# Design review: a nanobody against a DUF3310 domain-containing protein

Target, a DUF3310 domain-containing protein or one domain of it: MGGEHYRSPVQHWDYVELNGLRYTEGCATKYATRNRKKHEDPRQDLEKAIHYVEKVQDLYRNGVLLPRSAPVAITPDAFAAANGLTEDEAEVVRLLTFWESDPELTAALNLLRKMIEEVGA

Starting binder, a nanobody (VHH): QVQLVESGGGLVQAGGSLRLSCAASGFTSRNAIIWWYRQAPGKEREWVAAISLATGFTWYADSVKGRFTISRDNAKNTVYLQMNSLKPEDTAVYYCNVKQYISTNGPDRYWGQGTQVTVSA

Predicted starting complex, target first:
Amino acid sequence: MGGEHYRSPVQHWDYVELNGLRYTEGCATKYATRNRKKHEDPRQDLEKAIHYVEKVQDLYRNGVLLPRSAPVAITPDAFAAANGLTEDEAEVVRLLTFWESDPELTAALNLLRKMIEEVGA
Amino acid sequence: QVQLVESGGGLVQAGGSLRLSCAASGFTSRNAIIWWYRQAPGKEREWVAAISLATGFTWYADSVKGRFTISRDNAKNTVYLQMNSLKPEDTAVYYCNVKQYISTNGPDRYWGQGTQVTVSA
């Protein structure tokens, strides 16, 4: 049994490593974009994504974590196209890759919560 | 050259309404987010509302939720902020800005010149 080819041209770990995303941003984008490719309850992954974005926000509010300012090797939209992300998923990746302020983290949280509600509908 | 022009400010009595416009030119990315901020004299700039040009999703600060509505007219590249039930504490210069996500060097962010809103008791 050779399974189906599971490699996209741009895997999430490539996105994290080549762009220099930090642990919390990497986990947040992983769980935000993994949920629709699993056989498990997609709500669980979205809740994990929310948890990591809340952690980024907490660290930022406490002066521990500053916004990332480095360029990326892979744009959010290139990653989204390579992985067939929805518009909402792509928006979350854009926000989490390039956040500069508390409102942008809140925007990501609100969008993730909307995505959870749509699973329950 | 990205340009943003706010208009529609003015003097209004408490309880009244105004509609602000943010006319944008020089960018073509449908993945941009338009943000509204305001700054009262002696205060720090604060976020008010945002709209994604990619998804149409809207975000509001708690202080304006239920009173302000952000919308867009794609044909005119214009975003509107409808402000209802205005209070004296809404007095501020209102700014729009655009953030684009098309570059590997990070997002481009551009600010307008601002429009004054004054709400009299």
């Amino acid at each position: 049994m050779g399974g189906e080819h599971y490699r996209s041209p741009v895997q999430h770990w490539d996105y994290v490593e080549l762009n220099g995303l930090r642990y919390t941003e990497g986990c947040a984008t992983k769980y935000a974009t993994r949920n629709r490719k699993k056989h498990e309850d997609p709500r669980q992954d979205l809740e994990k994504a929310i948890h990591y974005v809340e952690k980024v926000q907490d660290l930022y509010r406490n002066g521990v974590l500053l916004p990332r300012s480095a360029p990326v090797a892979i744009t959010p939209d290139a990653f989204a196209a390579a992985n067939g992300l929805t518009e909402d998923e792509a928006e979350v990746v854009r926000l989490l890759t390039f956040w500069e302020s508390d409102p942008e983290l809140t925007a990501a949280l609100n969008l993730l919560r909307k995505m959870i509600e749509e699973v329950g509908a | 050259q990205v340009q943003l022009v706010e208009s529609g400010g003015g003097l209004v009595q408490a309880g009244g309404s105004l509609r602000l416009s943010c006319a944008a030119s020089g960018f073509t990315s449908r993945n941009a987010i338009i943000w509204w901020y305001r700054q009262a004299p002696g205060k720090e700039r604060e976020w008010v509302a945002a709209i994604s040009l990619a998804t149409g999703f809207t975000w509001y600060a708690d202080s304006v939720k239920g009173r302000f509505t952000i919308s867009r007219d794609n044909a005119k590249n214009t975003v509107y902020l409808q402000m209802n039930s205005l209070k004296p504490e809404d007095t501020a210069v209102y700014y729009c800005n655009v953030k684009q996500y098309i570059s590997t060097n990070g997002p481009d962010r551009y600010w307008g010149q601002g429009t004054q809103v004054t709400v009299s008791a």

The site was largely helical. It combined acidic target residues (Asp77, Glu87, Glu91, Glu100, Glu104) with Arg94 and hydrophobic ones such as Leu95, Phe98 and Leu111. The binder met it with all three CDR loops and framework Trp47. Numbering is sequential along each chain, rather than by an antibody scheme.

All structures and binding effects here are computed estimates that only experiments could confirm. Each round made swaps in the baseline, the best binder up to that point.

## 1. A54S and N105G

In the computational screen, A54S with N105G was predicted to strengthen binding. In CDR2, Ala54 had only grazed the target's Glu87, Glu91 and Arg94, whereas Ser54 hydrogen-bonded to Glu91 and Arg94. CDR3 position 105 skimmed the target's Pro71 both before and after. A hydroxyl can donate and accept hydrogen bonds, which makes serine the likelier contributor, though neither swap was tested alone. The pair became the baseline.

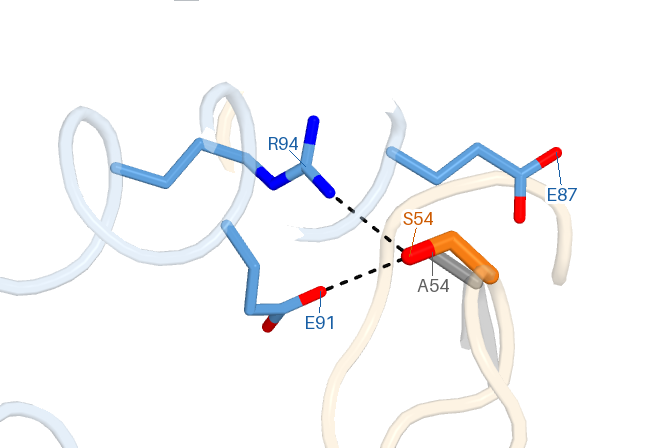
A54S beside target Glu87, Glu91 and Arg94, with the old side chain gray, the new one orange and target residues blue. Each close-up shows one of several predicted models, with close polar atoms joined by dashes; the text goes by what most predictions agree on, which may be fewer bonds.

## 2. P107Y

The P107Y variant was expected to bind about as well as the baseline. Pro107 in CDR3 had rested against the target's Phe98. Tyrosine kept that contact and also packed against and hydrogen-bonded to Glu100. However, the binder's Thr104 lost its packing on target Val72, and its backbone hydrogen bond passed to Gly105. The gains and losses may have cancelled, and the baseline stood.

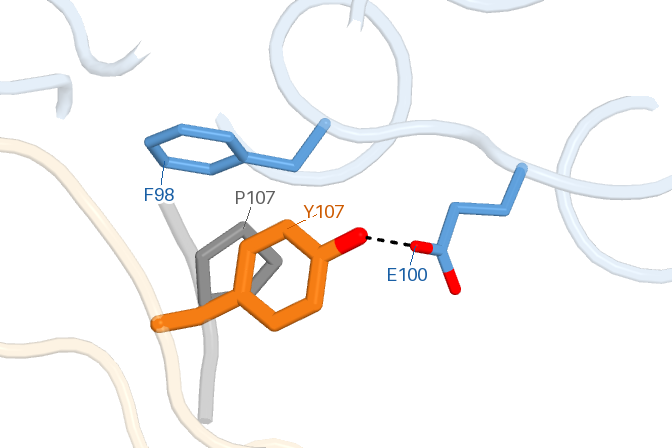
P107Y with target Phe98 and Glu100.

## 3. N31D

Built from the baseline, the N31D variant was predicted to be neither a stronger nor a weaker binder. Asn31 in CDR1 had hydrogen-bonded to the target's Asp77 and leaned on Arg94. Aspartate formed a salt bridge with Arg94 but put a negative charge near Asp77, so repulsion plausibly offset attraction. The swap was not kept.

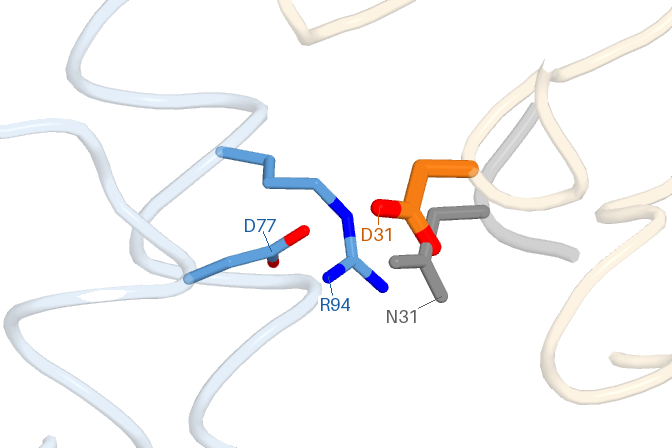
N31D with target Asp77 and Arg94.

## 4. S52D and S54F

S52D with S54F was a large predicted loss for binding. Both CDR2 serines had hydrogen-bonded to the target's Glu91, and Ser54 also to Arg94. The variant could not be placed reliably on the target. An acid beside Glu91 and a bulky ring without a hydroxyl are both plausible causes, but their effects could not be separated. Both serines stayed.

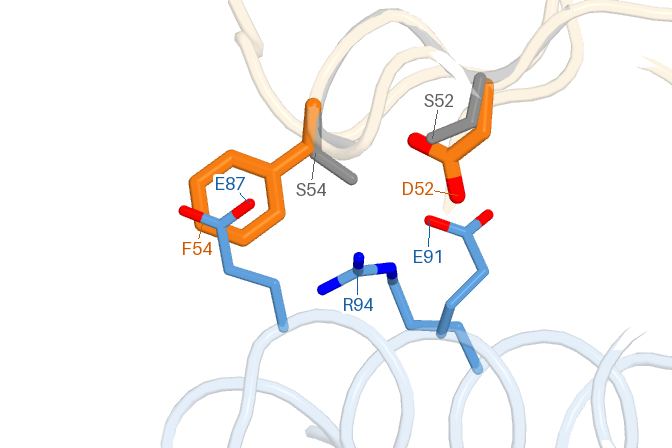
S52D and S54F laid onto the earlier design's pose, with target Glu87, Glu91 and Arg94.

## 5. G105M

Within the binder, G105M decreased the computed affinity for the target. Methionine packed against the target's Pro71, which glycine had only brushed, so the contacts do not explain the decline. This stretch of CDR3 may benefit from glycine's backbone freedom. Gly105 was retained.

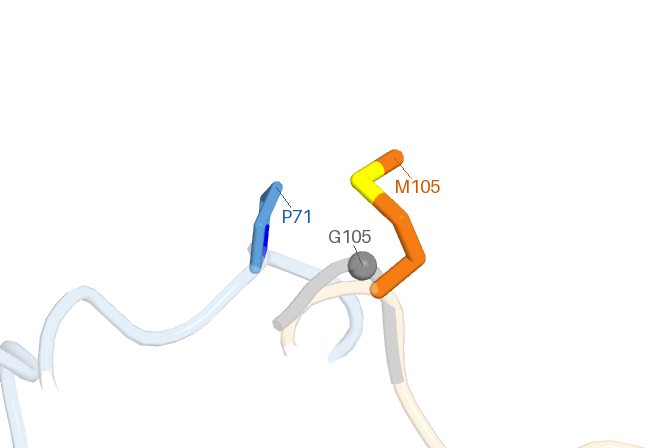
G105M with target Pro71.

## 6. S52Y

For variant S52Y, predicted affinity fell far below the baseline. Tyrosine packed against the target's Glu91 and Leu111 and hydrogen-bonded to the Glu87 backbone, but gave up serine's bond to Glu91. The binder's Ser54 also lost Glu91, and its Asn31 let go of target Asp77 and Arg94. The large ring probably displaced its neighbors, and it was rejected.

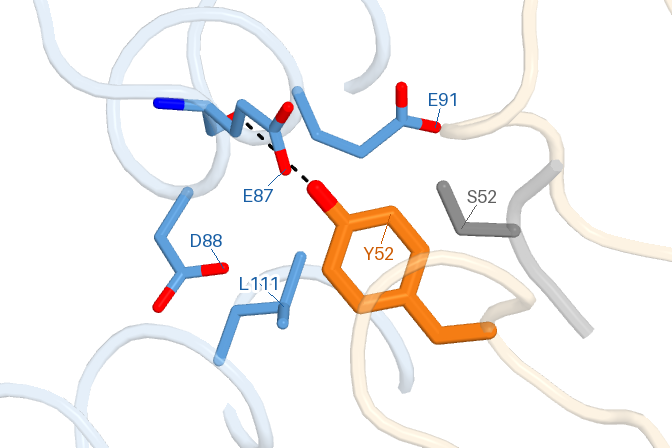
S52Y with target Glu87, Asp88, Glu91 and Leu111.

## 7. N31D and I33V

The screen predicted that N31D with I33V would greatly weaken binding. In CDR1, Asn31 had engaged the target's Asp77 and Arg94, while Ile33 had packed against Glu91 and Leu95. No dependable complex emerged. Because N31D alone had been neutral, suspicion fell on the shorter valine, either alone or in combination with Asp31. The baseline was unchanged.

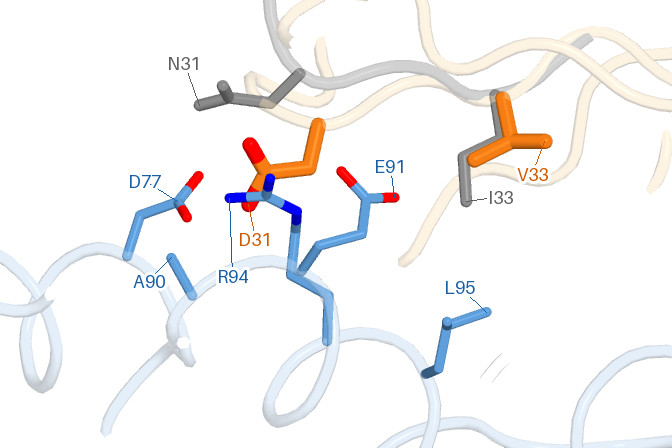
N31D and I33V laid onto the earlier design's pose, with target Asp77, Ala90, Glu91, Arg94 and Leu95.

## 8. I33T and Y101R

The variant carrying I33T and Y101R was expected to bind far less tightly than the baseline. Ile33 had covered the target's Glu91 and Leu95, and Tyr101 in CDR3 had lain against Arg94 and Phe98. The variant's position on the target was uncertain. Threonine offers less hydrophobic surface, and arginine would replace an aromatic ring with a positive charge near target Arg94. Either could have been responsible, and neither was kept.

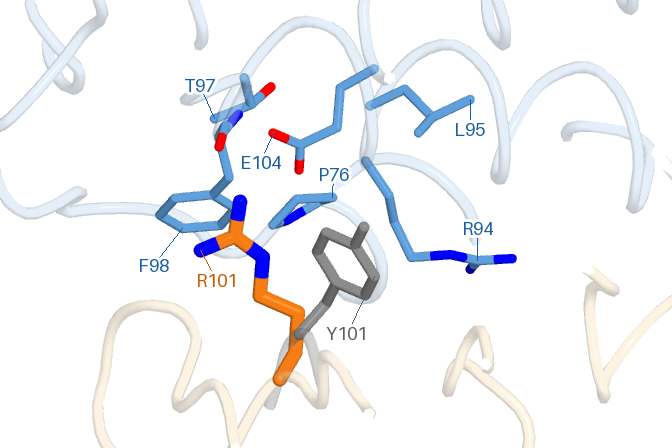
Y101R laid onto the earlier design's pose, with target Pro76, Arg94, Leu95, Thr97, Phe98 and Glu104.

## 9. S52L

Made from the baseline, the S52L variant was predicted to be the weaker binder. Leucine packed against the target's Glu91 but could not replace serine's hydrogen bond. The binder's Ser54 lost its bonds to target Glu91 and Arg94, and Asn31 lost its bond to Asp77. As with tyrosine, extra bulk seemed to disturb the surrounding polar network, so Ser52 remained.

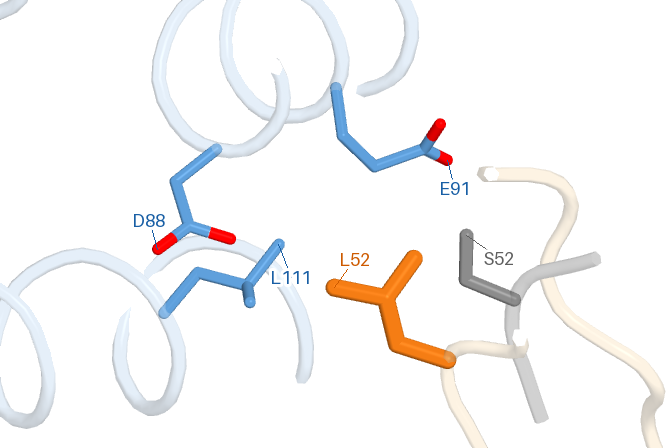
S52L with target Asp88, Glu91 and Leu111.

## 10. S103D and P107A

S103D with P107A was a predicted gain for binding. In CDR3, Ser103 had lightly touched the target's Val72, Thr75 and Phe98, whereas Asp103 grazed only Thr75. Alanine preserved proline's packing against Phe98. The backbone hydrogen bond to target Val72 moved from the binder's Thr104 to Gly105. The loop may have settled more favorably, but that shift had also accompanied the neutral P107Y, so the contacts leave the gain unexplained. Both swaps entered the baseline.

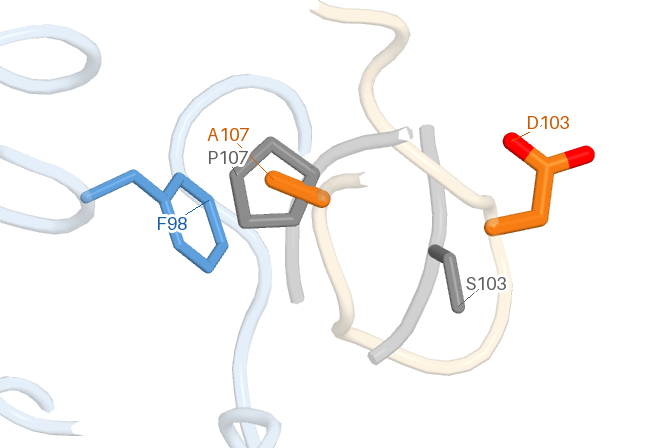
S103D and P107A, with target Phe98.

## 11. Y101W and R109Y

Together, Y101W and R109Y sharply decreased the binder's modelled affinity. Tyr101 had packed against the target's Arg94 and Phe98, and Arg109, also in CDR3, had formed salt bridges with Glu100 and Glu104. The variant yielded no trustworthy binding arrangement. Tyrosine cannot supply arginine's charge, and tryptophan may have been too large, but neither swap was isolated. Both were dropped.

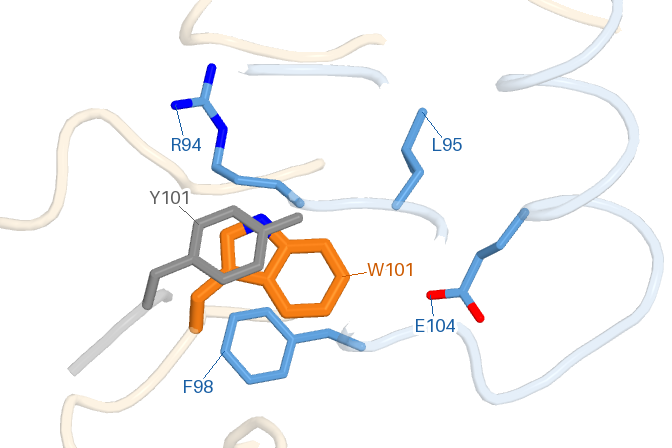
Y101W laid onto the earlier design's pose, with target Arg94, Leu95, Phe98 and Glu104.

## 12. R109K

Variant R109K showed a large drop in predicted affinity relative to the baseline. Lysine kept the salt bridge to the target's Glu100 but lost Glu104. Farther away, the binder's Ile33 came off target Glu91 and Leu95, and Gly105 lost its backbone bond to Val72. Charge alone was apparently insufficient, perhaps because arginine's broad guanidinium group spans the glutamates better. Arg109 stayed.

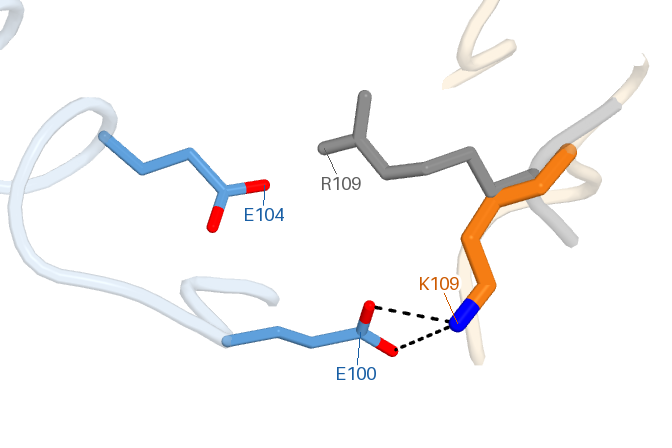
R109K with target Glu100 and Glu104.

## 13. S52Y and G106D

In the screen, S52Y with G106D was predicted to weaken binding. Tyr52 traded serine's hydrogen bond to the target's Glu91 for a bond to Asp88 and packing against Glu91 and Leu111. In CDR3, Asp106 rested on target Pro71, which glycine had only skimmed. As in round 6, the binder's Asn31 lost its contacts and Ser54 lost Glu91. The decline was milder, but the baseline had changed, so Asp106 could not be credited. Neither swap was carried forward.

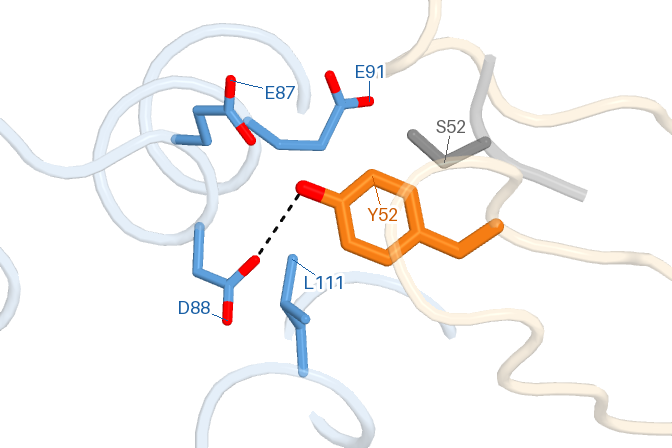
S52Y with target Glu87, Asp88, Glu91 and Leu111.

## 14. N31K

The N31K variant was expected to bind more tightly than the baseline. Lysine gave up asparagine's hydrogen bond to the target's Asp77, but packed against Asp77 and Arg94 and formed a salt bridge with Glu87. Its reach and positive charge probably suited this mostly acidic patch well enough to outweigh repulsion from Arg94, whereas aspartate had only broken even. It joined the baseline.

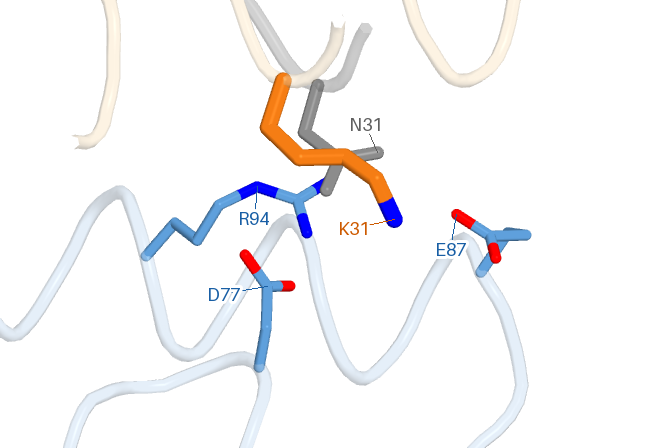
N31K with target Asp77, Glu87 and Arg94.

## 15. T55Y

Derived from the baseline, the T55Y variant was predicted to be a much weaker binder. Thr55 in CDR2 had packed against the target's Glu87 and Glu91 and hydrogen-bonded to Glu91. With tyrosine, no convincing complex was found. The ring probably crowded the helix and held its hydroxyl too far out to replace threonine's. Thr55 was kept.

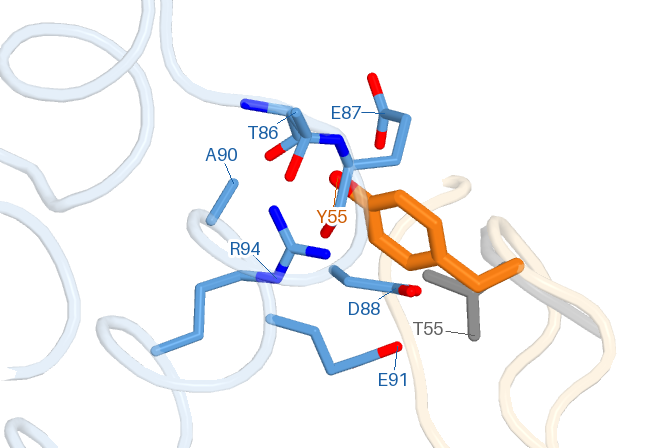
T55Y laid onto the earlier design's pose, with target Thr86, Glu87, Asp88, Ala90, Glu91 and Arg94.

## The resulting design

The best design came from round 14 and carried N31K, A54S, S103D, N105G and P107A. It was predicted to bind far better than the start, with a confidently modelled interface.

Final binder: QVQLVESGGGLVQAGGSLRLSCAASGFTSRKAIIWWYRQAPGKEREWVAAISLSTGFTWYADSVKGRFTISRDNAKNTVYLQMNSLKPEDTAVYYCNVKQYIDTGGADRYWGQGTQVTVSA

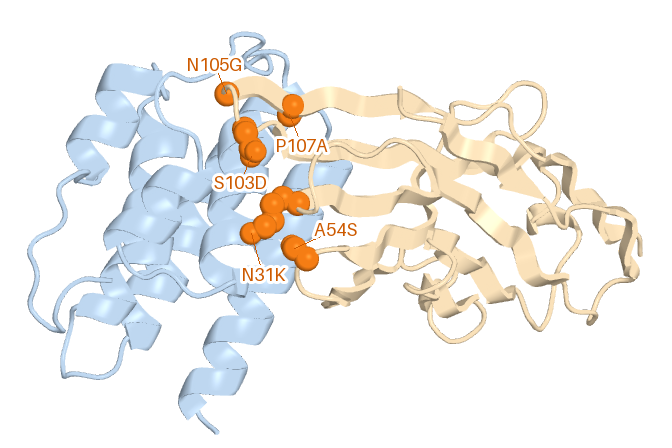
The final complex, with the target pale blue, the binder pale orange and side chains that differ from the start as orange spheres.

## What this target wants

The predictions favor small hydroxyl side chains around the target's Glu91, supplied by the binder's Ser52, Ser54 and Thr55. They also favor positive charges facing the acidic patches: Lys31 toward target Glu87, and specifically arginine at 109 toward Glu100 and Glu104.

The modelled packing relies on the binder's Ile33 against target Leu95 and Tyr101 against Arg94 and Phe98, although both were only swapped alongside other positions. The binder's Gly105 holds target Val72 through its backbone, and the small Ala107 suffices against Phe98. The binder's Trp35, Trp47, Phe57, Trp59 and Lys99 also contribute contacts but were never varied.

The predictions argue against bulk at binder positions 52 and 55, methionine at 105 and lysine at 109, and suggest caution about shortening Ile33. Added contacts were a poor guide on their own, especially when they came at the expense of the hydrogen bonds around the target's Glu91.